Scientist: The target is a DUF4864 domain-containing protein from Rhodobacterales.

Target sequence: MRLIPALLLTLTLALPRPVWAEPEAVKQVIRDQIAAFQVDDFTTAFGYATDKIQGLFGTPQNFGQMVQRGYPMVWRPTALTFLSTKDHPGGVVQSIEVQDRKGRRYVLDYLVLDTDAGWRIDGVFLRPPSDVGV

Starting binder sequence: EKVVEVEDVGEEAEKIVEELLKKKKGKDPYTVVVRTLYVRDEGKEYEVKIMLQPSYYDEEKNKWRYEVVAWGEGIPDESLDRIEDALYKELKKQ

Predicted starting complex, target first:
Amino acid sequence: MRLIPALLLTLTLALPRPVWAEPEAVKQVIRDQIAAFQVDDFTTAFGYATDKIQGLFGTPQNFGQMVQRGYPMVWRPTALTFLSTKDHPGGVVQSIEVQDRKGRRYVLDYLVLDTDAGWRIDGVFLRPPSDVGV
Amino acid sequence: EKVVEVEDVGEEAEKIVEELLKKKKGKDPYTVVVRTLYVRDEGKEYEVKIMLQPSYYDEEKNKWRYEVVAWGEGIPDESLDRIEDALYKELKKQ
Repeated sequence: MRLIPALLLTLTLALPRPVWAEPEAVKQVIRDQIAAFQVDDFTTAFGYATDKIQGLFGTPQNFGQMVQRGYPMVWRPTALTFLSTKDHPGGVVQSIEVQDRKGRRYVLDYLVLDTDAGWRIDGVFLRPPSDVGV
Repeated sequence: EKVVEVEDVGEEAEKIVEELLKKKKGKDPYTVVVRTLYVRDEGKEYEVKIMLQPSYYDEEKNKWRYEVVAWGEGIPDESLDRIEDALYKELKKQ
């Protein structure tokens, strides 16, 4: 009497969810620029901007002075959260929330373009909630 | 290259604001434009840069609204605040 062994084929697919290269690369550029701001490395921070932005501001020092004056919440944030990512011609708009040292929260939209040199920041739009009709 | 007293920026504000808004073309809040202004403050001259920072879309007037960012080497923050306030007052009239 011959027993036929039951072949149990167990296919276990324990694959980690793939990290999207485009969305993670965009977030990393923003993280790296803000990290550079926090140590006043405006040369490195300037390098994450597009060639258009670099041409417009001319030097890392001029760019850094603009950031300190107009965008202090991304110069010295105490918290950073990534929000939505929306398609935009040539790249994406990445929304972020930052918190300053007084605990105030700001929402910003980052225009990030997919350039031949990699992802680069081409503009920032500060959304103060009080100015959006609140 | 006219040098303007900080307290007189309001007299030049209409021209300055109109030039910046013309460069914006009205519909793309992400376009960055910068203008240089030469100011005198208590006998010292400074090079000041001015940028429009997008704020919100005004649906009643069908256009973007802006705030003003001013910066420059060595100029006091109080003087930059006065420049921003004078230009913002003109922006609100638009």

Nothing here is measured; the structures and all effects on binding are computed predictions.

Does Glu84Asp in the binder cost us any predicted binding?

Colleague: Yes, a large loss is predicted, so the starting sequence remains the working design. Glu84, on the binder's second helix, forms a salt bridge with target Arg69. The shorter aspartate keeps it, but binder Asp77 loses its own bridge to that arginine, and binder Trp71 loses its hydrogen bond to target Asn62. The shorter reach may unsettle the surrounding arrangement.

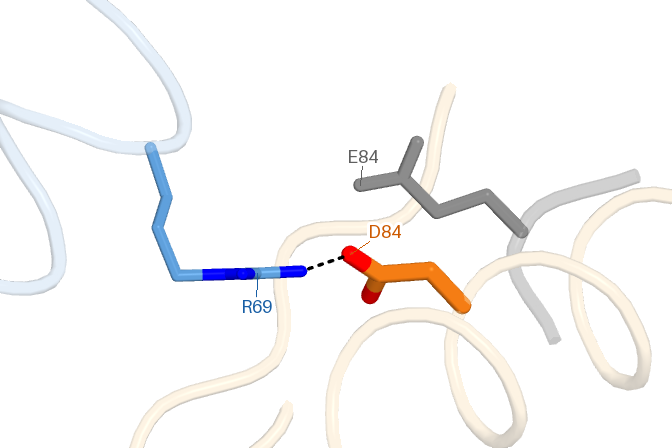
Glu84Asp beside target Arg69, with the old side chain gray, the new one orange and the target's residues blue. Only one of the repeated predictions is pictured each time, with dashes for its possible hydrogen bonds; the text goes by what most predictions agree on, which may be fewer bonds.

Scientist: Would Val69Ile be a step backward in the predictions?

Colleague: No, more like standing still, so valine stays. This residue on the binder's third strand rests against target Arg69 and Gly70, while isoleucine meets Gly70 and Tyr71. The extra carbon seems only to trade one contact for another.

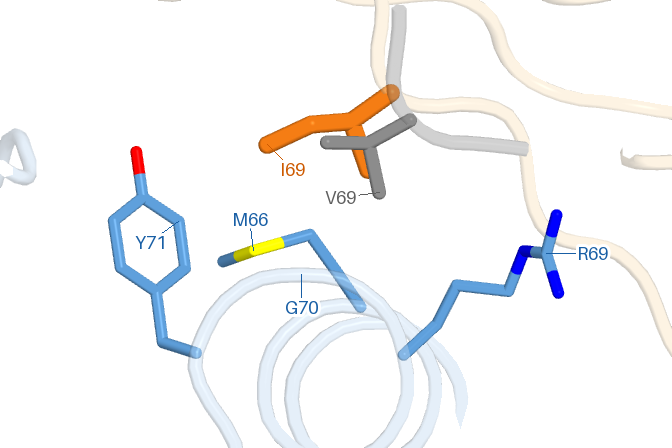
Val69Ile with target Met66, Arg69, Gly70 and Tyr71.

Scientist: Real talk, is Val34Ile bad news for modelled binding?

Colleague: No, the prediction is neutral, and the working design is unchanged. In this binder loop, valine touches target Phe57, and isoleucine reaches Leu56 as well. Meanwhile binder Val69 loses contact with target Arg69, which may offset the addition.

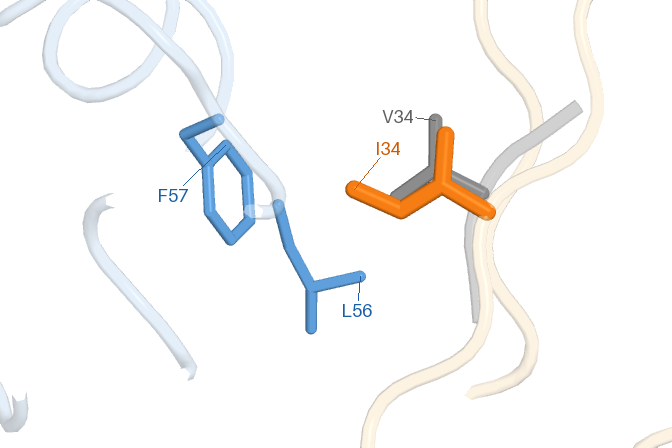
Val34Ile with target Leu56 and Phe57.

Scientist: Is Ala70Tyr + Trp71Leu expected to cost us binding?

Colleague: Yes, predicted binding falls sharply, and neither mutation is kept. On the binder's third strand, Ala70 makes a backbone hydrogen bond to target Arg69, while Trp71 lies against target Phe57, Gln65, Met66 and Arg69 and hydrogen-bonds to Asn62. The candidate cannot be placed reliably on the target. Losing the broad tryptophan ring or adding a bulky tyrosine could each be responsible.

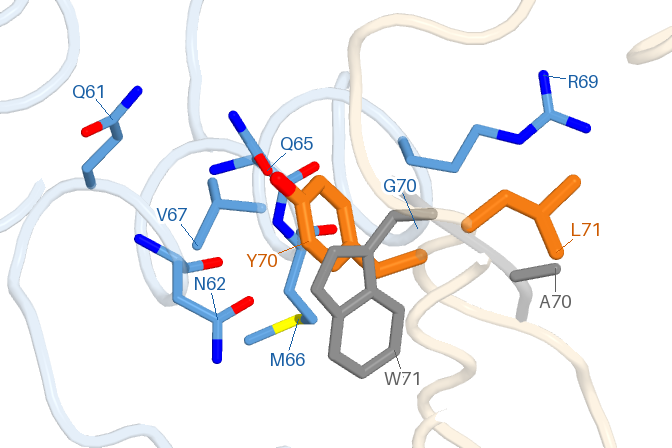
Ala70Tyr + Trp71Leu laid onto the earlier pose, with target Gln61, Asn62, Gln65, Met66, Val67, Arg69 and Gly70.

Scientist: Would Asp77Trp set the binder back?

Colleague: No, it is predicted to stay about level, and we keep aspartate. Asp77, on the binder's second helix, pairs with the charge of target Arg69; tryptophan instead leans on target Gln68 and Arg69. That packing perhaps makes up for the missing salt bridge.

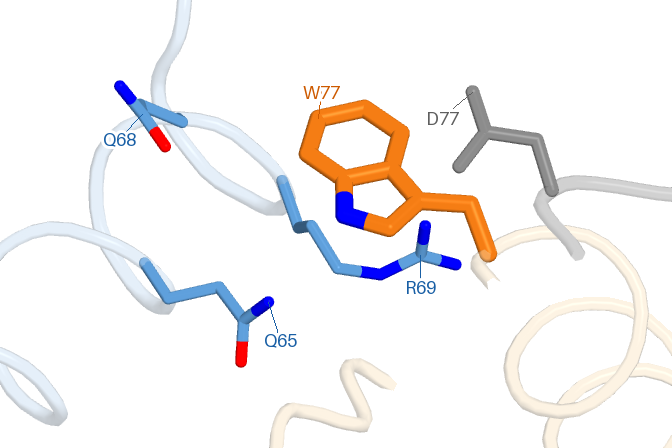
Asp77Trp with target Gln65, Gln68 and Arg69.

Scientist: Frankly, is Asp81Glu bad news?

Colleague: Yes, predicted binding suffers, so it is dropped. Binder Asp81, on the same helix, also forms a salt bridge with target Arg69, whereas glutamate only grazes it. The charge is unchanged, so the longer side chain probably positions it poorly.

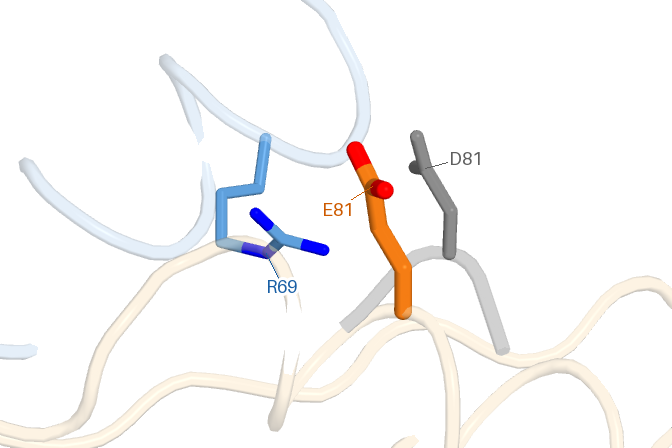
Asp81Glu with target Arg69.

Scientist: Does Met51Tyr cost anything in computed binding?

Colleague: Yes, the computed loss is large, and methionine stays. From the binder's second strand, Met51 nestles against target Met66 and Tyr71. With tyrosine there is no dependable bound arrangement to inspect. A rigid ring with a polar tip may not fit where a flexible, nonpolar chain does.

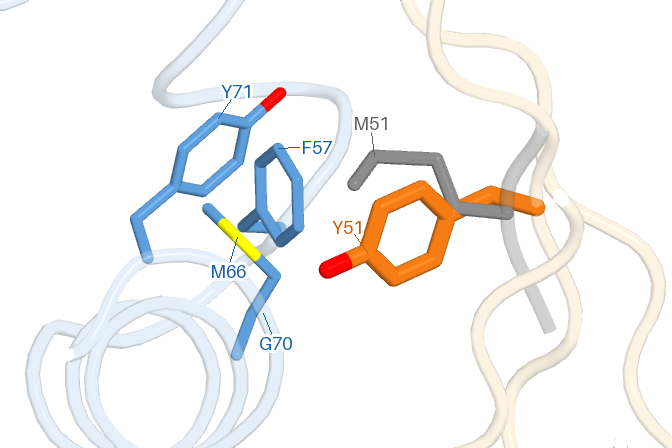
Met51Tyr laid onto the earlier pose, with target Phe57, Met66, Gly70 and Tyr71.

Scientist: Would Trp71Asn + Leu80Glu be a step backward?

Colleague: Yes, modelled binding worsens greatly, and both are discarded. Binder Trp71 covers the target patch around Phe57 and Met66, and binder Leu80, on the second helix, lies against target Arg69. Both become polar, and the candidate's placement is uncertain. Lost nonpolar packing is a plausible cause, but the two effects cannot be separated.

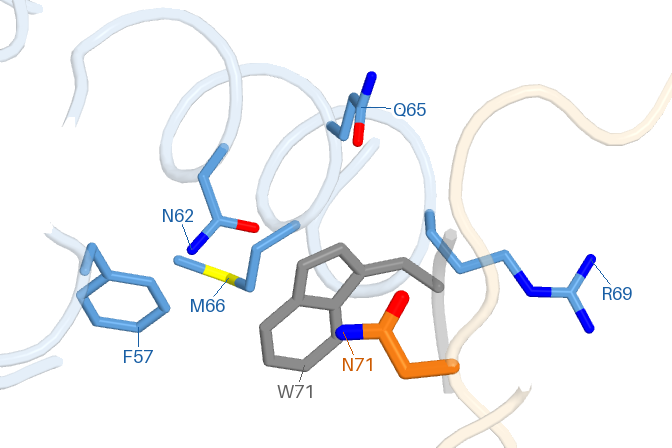
Trp71Asn laid onto the earlier pose, with target Phe57, Asn62, Gln65, Met66 and Arg69.

Scientist: Is Asp81Asn bad news for predicted binding?

Colleague: Yes, binding is expected to weaken, so aspartate remains. Asparagine is similar in size but neutral, and the salt bridge to target Arg69 becomes a hydrogen bond. Binder Trp64 also loses touch with target Phe125. Together with the glutamate candidate, this suggests that binder position 81 needs both negative charge and short reach.

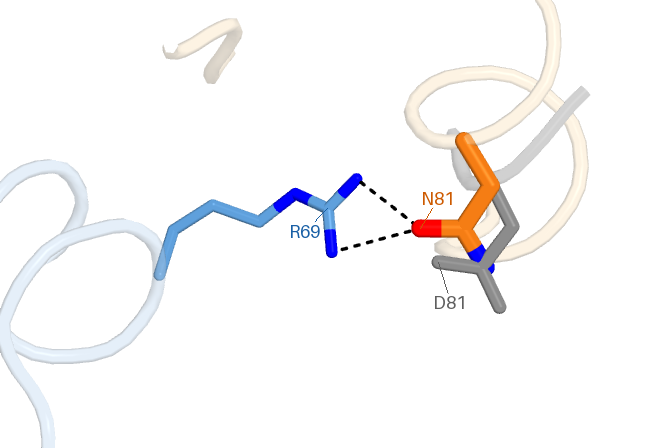
Asp81Asn with target Arg69.

Scientist: Does Trp64Met come at a cost?

Colleague: Yes, predicted binding drops, and we retain tryptophan. Either side chain on the binder's third strand contacts target Phe125, though methionine offers no aromatic face. Elsewhere, binder Gly72 gains a backbone hydrogen bond to target Gln65, while binder Trp71 loses its bond to target Asn62. The missing ring or that rearrangement might explain the drop.

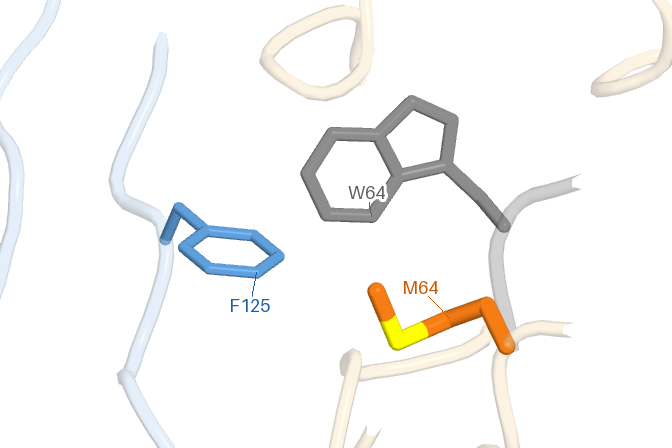
Trp64Met with target Phe125.

Scientist: Would Gly72Ala move this binder backward?

Colleague: Yes, a long way in the predictions, so glycine stays. It sits in a binder loop just past the third strand and only brushes target Gln65, yet alanine leaves no trustworthy model of the complex. The contacts don't explain this. Glycine may permit a backbone turn that alanine resists.

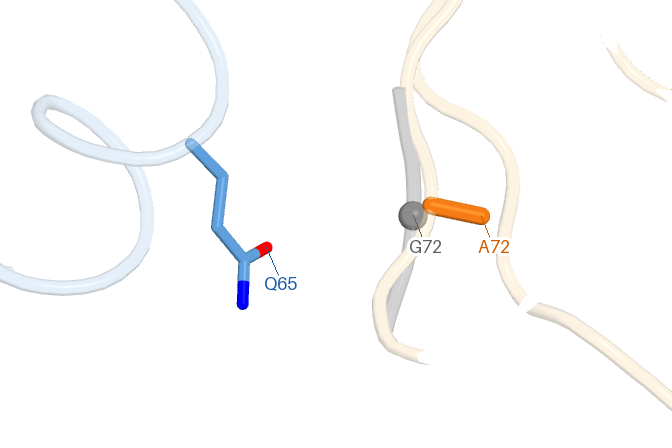
Gly72Ala laid onto the earlier pose, with target Gln65.

Scientist: Honestly, is Ala70Leu bad news?

Colleague: Yes, modelled binding suffers badly, and it is set aside. Binder Ala70's backbone hydrogen bond to target Arg69 gives way to a glancing contact, and the binder shifts. Its Gly72 gains a backbone hydrogen bond to target Gln65, but its Tyr30 leaves target Val93 and Leu111, and its Val32 leaves target Ile53. Extra bulk here apparently changes how the whole binder sits.

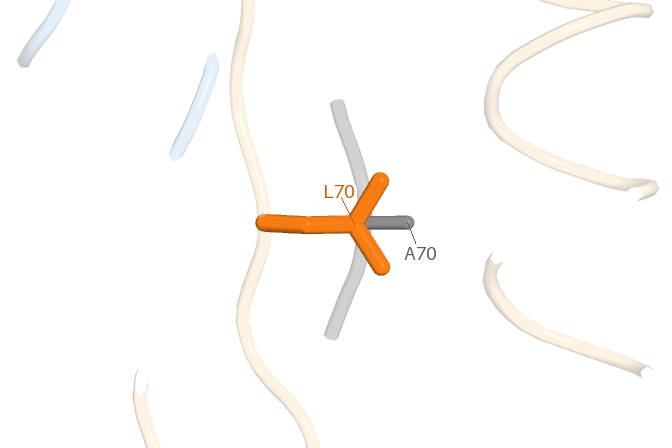
Ala70Leu, with no target residue close enough to be drawn.

Scientist: Does Met51Tyr + Glu84Trp cost us predicted binding?

Colleague: Yes, a great deal is predicted to be lost, and neither goes forward. The pair replaces the methionine lying against target Met66 and Tyr71 and an acid paired with target Arg69. No reliable placement emerges. Met51Tyr already does this alone, so we learn little about tryptophan at binder position 84.

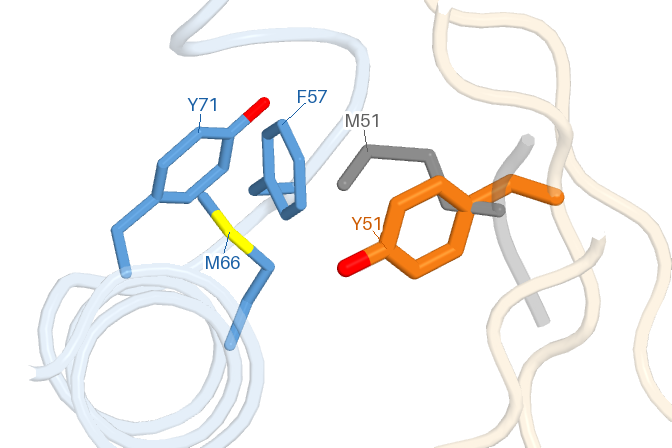
Met51Tyr from this pair laid onto the earlier pose, with target Phe57, Met66 and Tyr71.

Scientist: Would Val32Ser + Gly72Ser be a step backward?

Colleague: Yes, computed binding is far worse, so both are left behind. Binder Val32, in a loop, sits among target Ile53, Leu56 and Phe57, a greasy patch unlikely to suit serine. Binder Gly72 scarcely meets target Gln65, but may matter for backbone shape. The new contacts are too uncertain to read, and either mutation could be the cause.

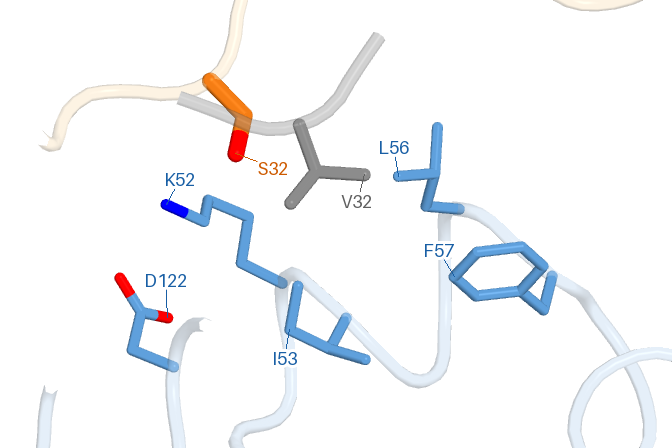
Val32Ser with target Lys52, Ile53, Leu56, Phe57 and Asp122.

Scientist: Real talk, is Glu67Asp bad news?

Colleague: No, it's neutral news for predicted binding, and the working design keeps glutamate. Neither acid at this position on the binder's third strand makes lasting contact with the target, which probably explains why length matters so little.

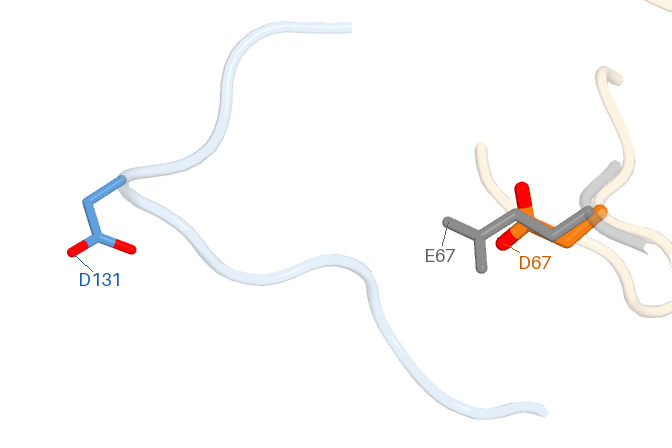
Glu67Asp with target Asp131.

Scientist: Does Tyr30Phe + Val34Ile cost us anything?

Colleague: No, it gains predicted binding and becomes the working design. Binder Tyr30, in a loop, touches target Val93, Leu111 and Phe125. Phenylalanine keeps those and adds target Asp109, Gly123 and Val124, perhaps because the ring settles closer without its hydroxyl. Binder position 34 contacts target Phe57 before and after. Val34Ile alone is neutral, which points toward Tyr30Phe, though the two may act together.

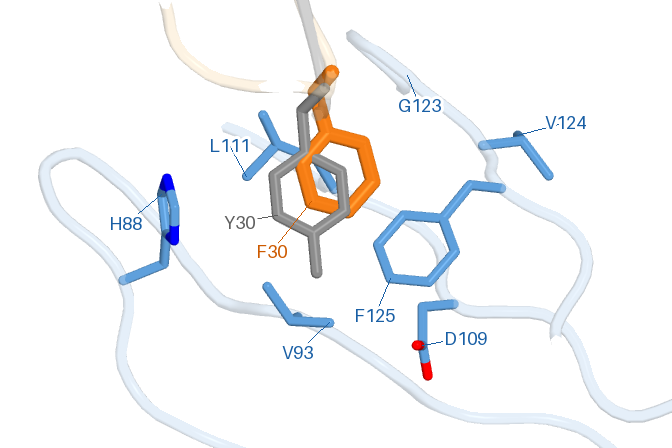
Tyr30Phe with target His88, Val93, Asp109, Leu111, Gly123, Val124 and Phe125.

Scientist: Would adding Gln53Arg be a step backward?

Colleague: No, a predicted step forward, and it joins the working design. Just before this mutation, Gln53 on the binder's second strand contacts only target Tyr71. Arginine also reaches target Leu126 and hydrogen-bonds to the backbone of target Gly70, recovering contacts glutamine makes in the starting design. Its long chain and hydrogen-bonding tip seem suited to doing both. Binder Met51 also regains target Tyr71, while binder Glu73 loses a hydrogen bond to target Gln61.

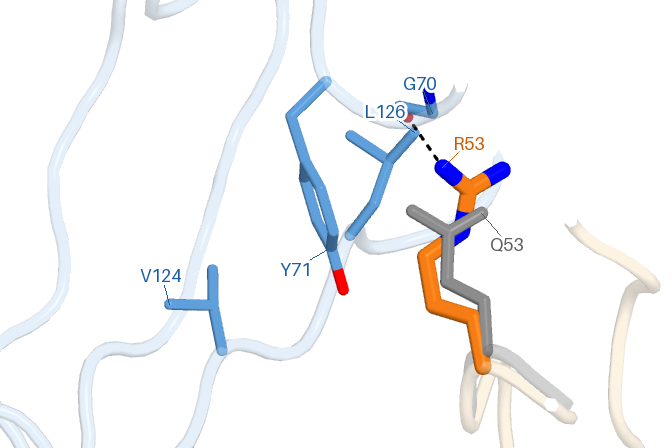
Gln53Arg with target Gly70, Tyr71, Val124 and Leu126.

Scientist: Is Pro54Tyr bad news for expected binding?

Colleague: Yes, predicted binding suffers, so proline stays. Pro54, on the binder's second strand, rests on target Phe125, which tyrosine hardly reaches. The binder shifts: its Lys49 meets target Asn62, and its Arg53 gains hydrogen bonds to target Tyr71 and the Val124 backbone. However, its Phe30 comes away from target Val93, Gly123 and Val124. The new contacts apparently cannot repay the lost packing.

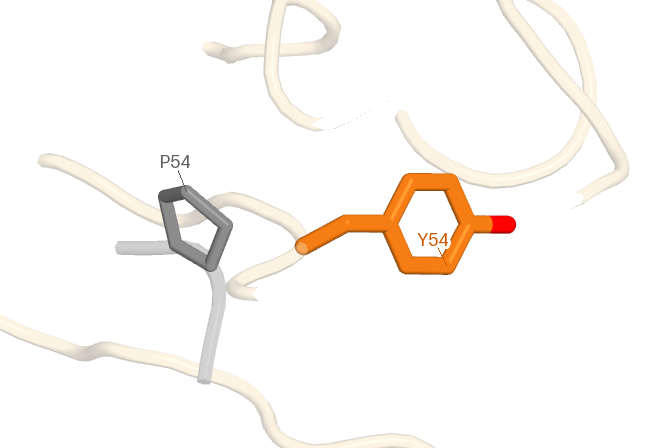
Pro54Tyr with the old binder laid onto the new pose and no target residue close enough to be drawn.

Scientist: Which design comes out best overall?

Colleague: The one carrying Tyr30Phe + Val34Ile + Gln53Arg. It is predicted to bind better than the start, and its interface is modelled with confidence.

Final sequence: EKVVEVEDVGEEAEKIVEELLKKKKGKDPFTVVIRTLYVRDEGKEYEVKIMLRPSYYDEEKNKWRYEVVAWGEGIPDESLDRIEDALYKELKKQ

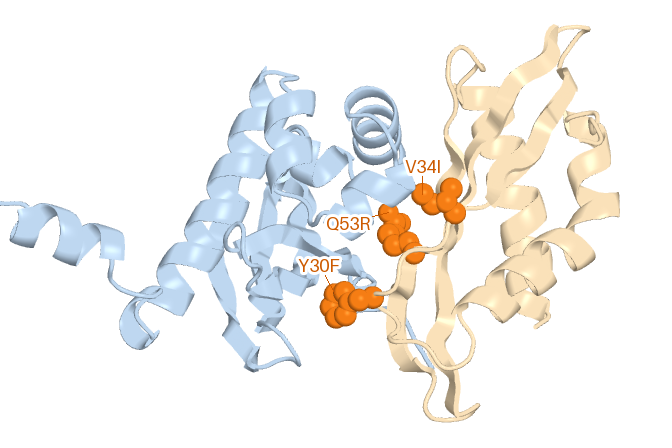
The whole final complex, with the target pale blue, the binder pale orange and the side chains that differ from the start as orange spheres.

Scientist: So what does this target want from a binder?

Colleague: The predictions favor closely fitted nonpolar contacts. Against the target strands around Phe125, that means phenylalanine at binder position 30, proline at 54 and tryptophan at 64. Against the target's helical surface around Phe57 and Met66, it means valine at binder position 32, valine or isoleucine at 34, flexible methionine at 51 and probably tryptophan at 71, although 32 and 71 change only in paired mutations. Arginine is favored at binder position 53, spanning target Gly70, Tyr71 and Leu126.

Around target Arg69, the predictions favor acids of particular lengths: aspartate at binder position 81 and glutamate at 84, while 77 tolerates tryptophan. They argue against bulk at binder position 70, replacing the glycine at 72, and tyrosine at 51 or 54. They also warn against trading the packing at binder position 30 for extra hydrogen bonds elsewhere.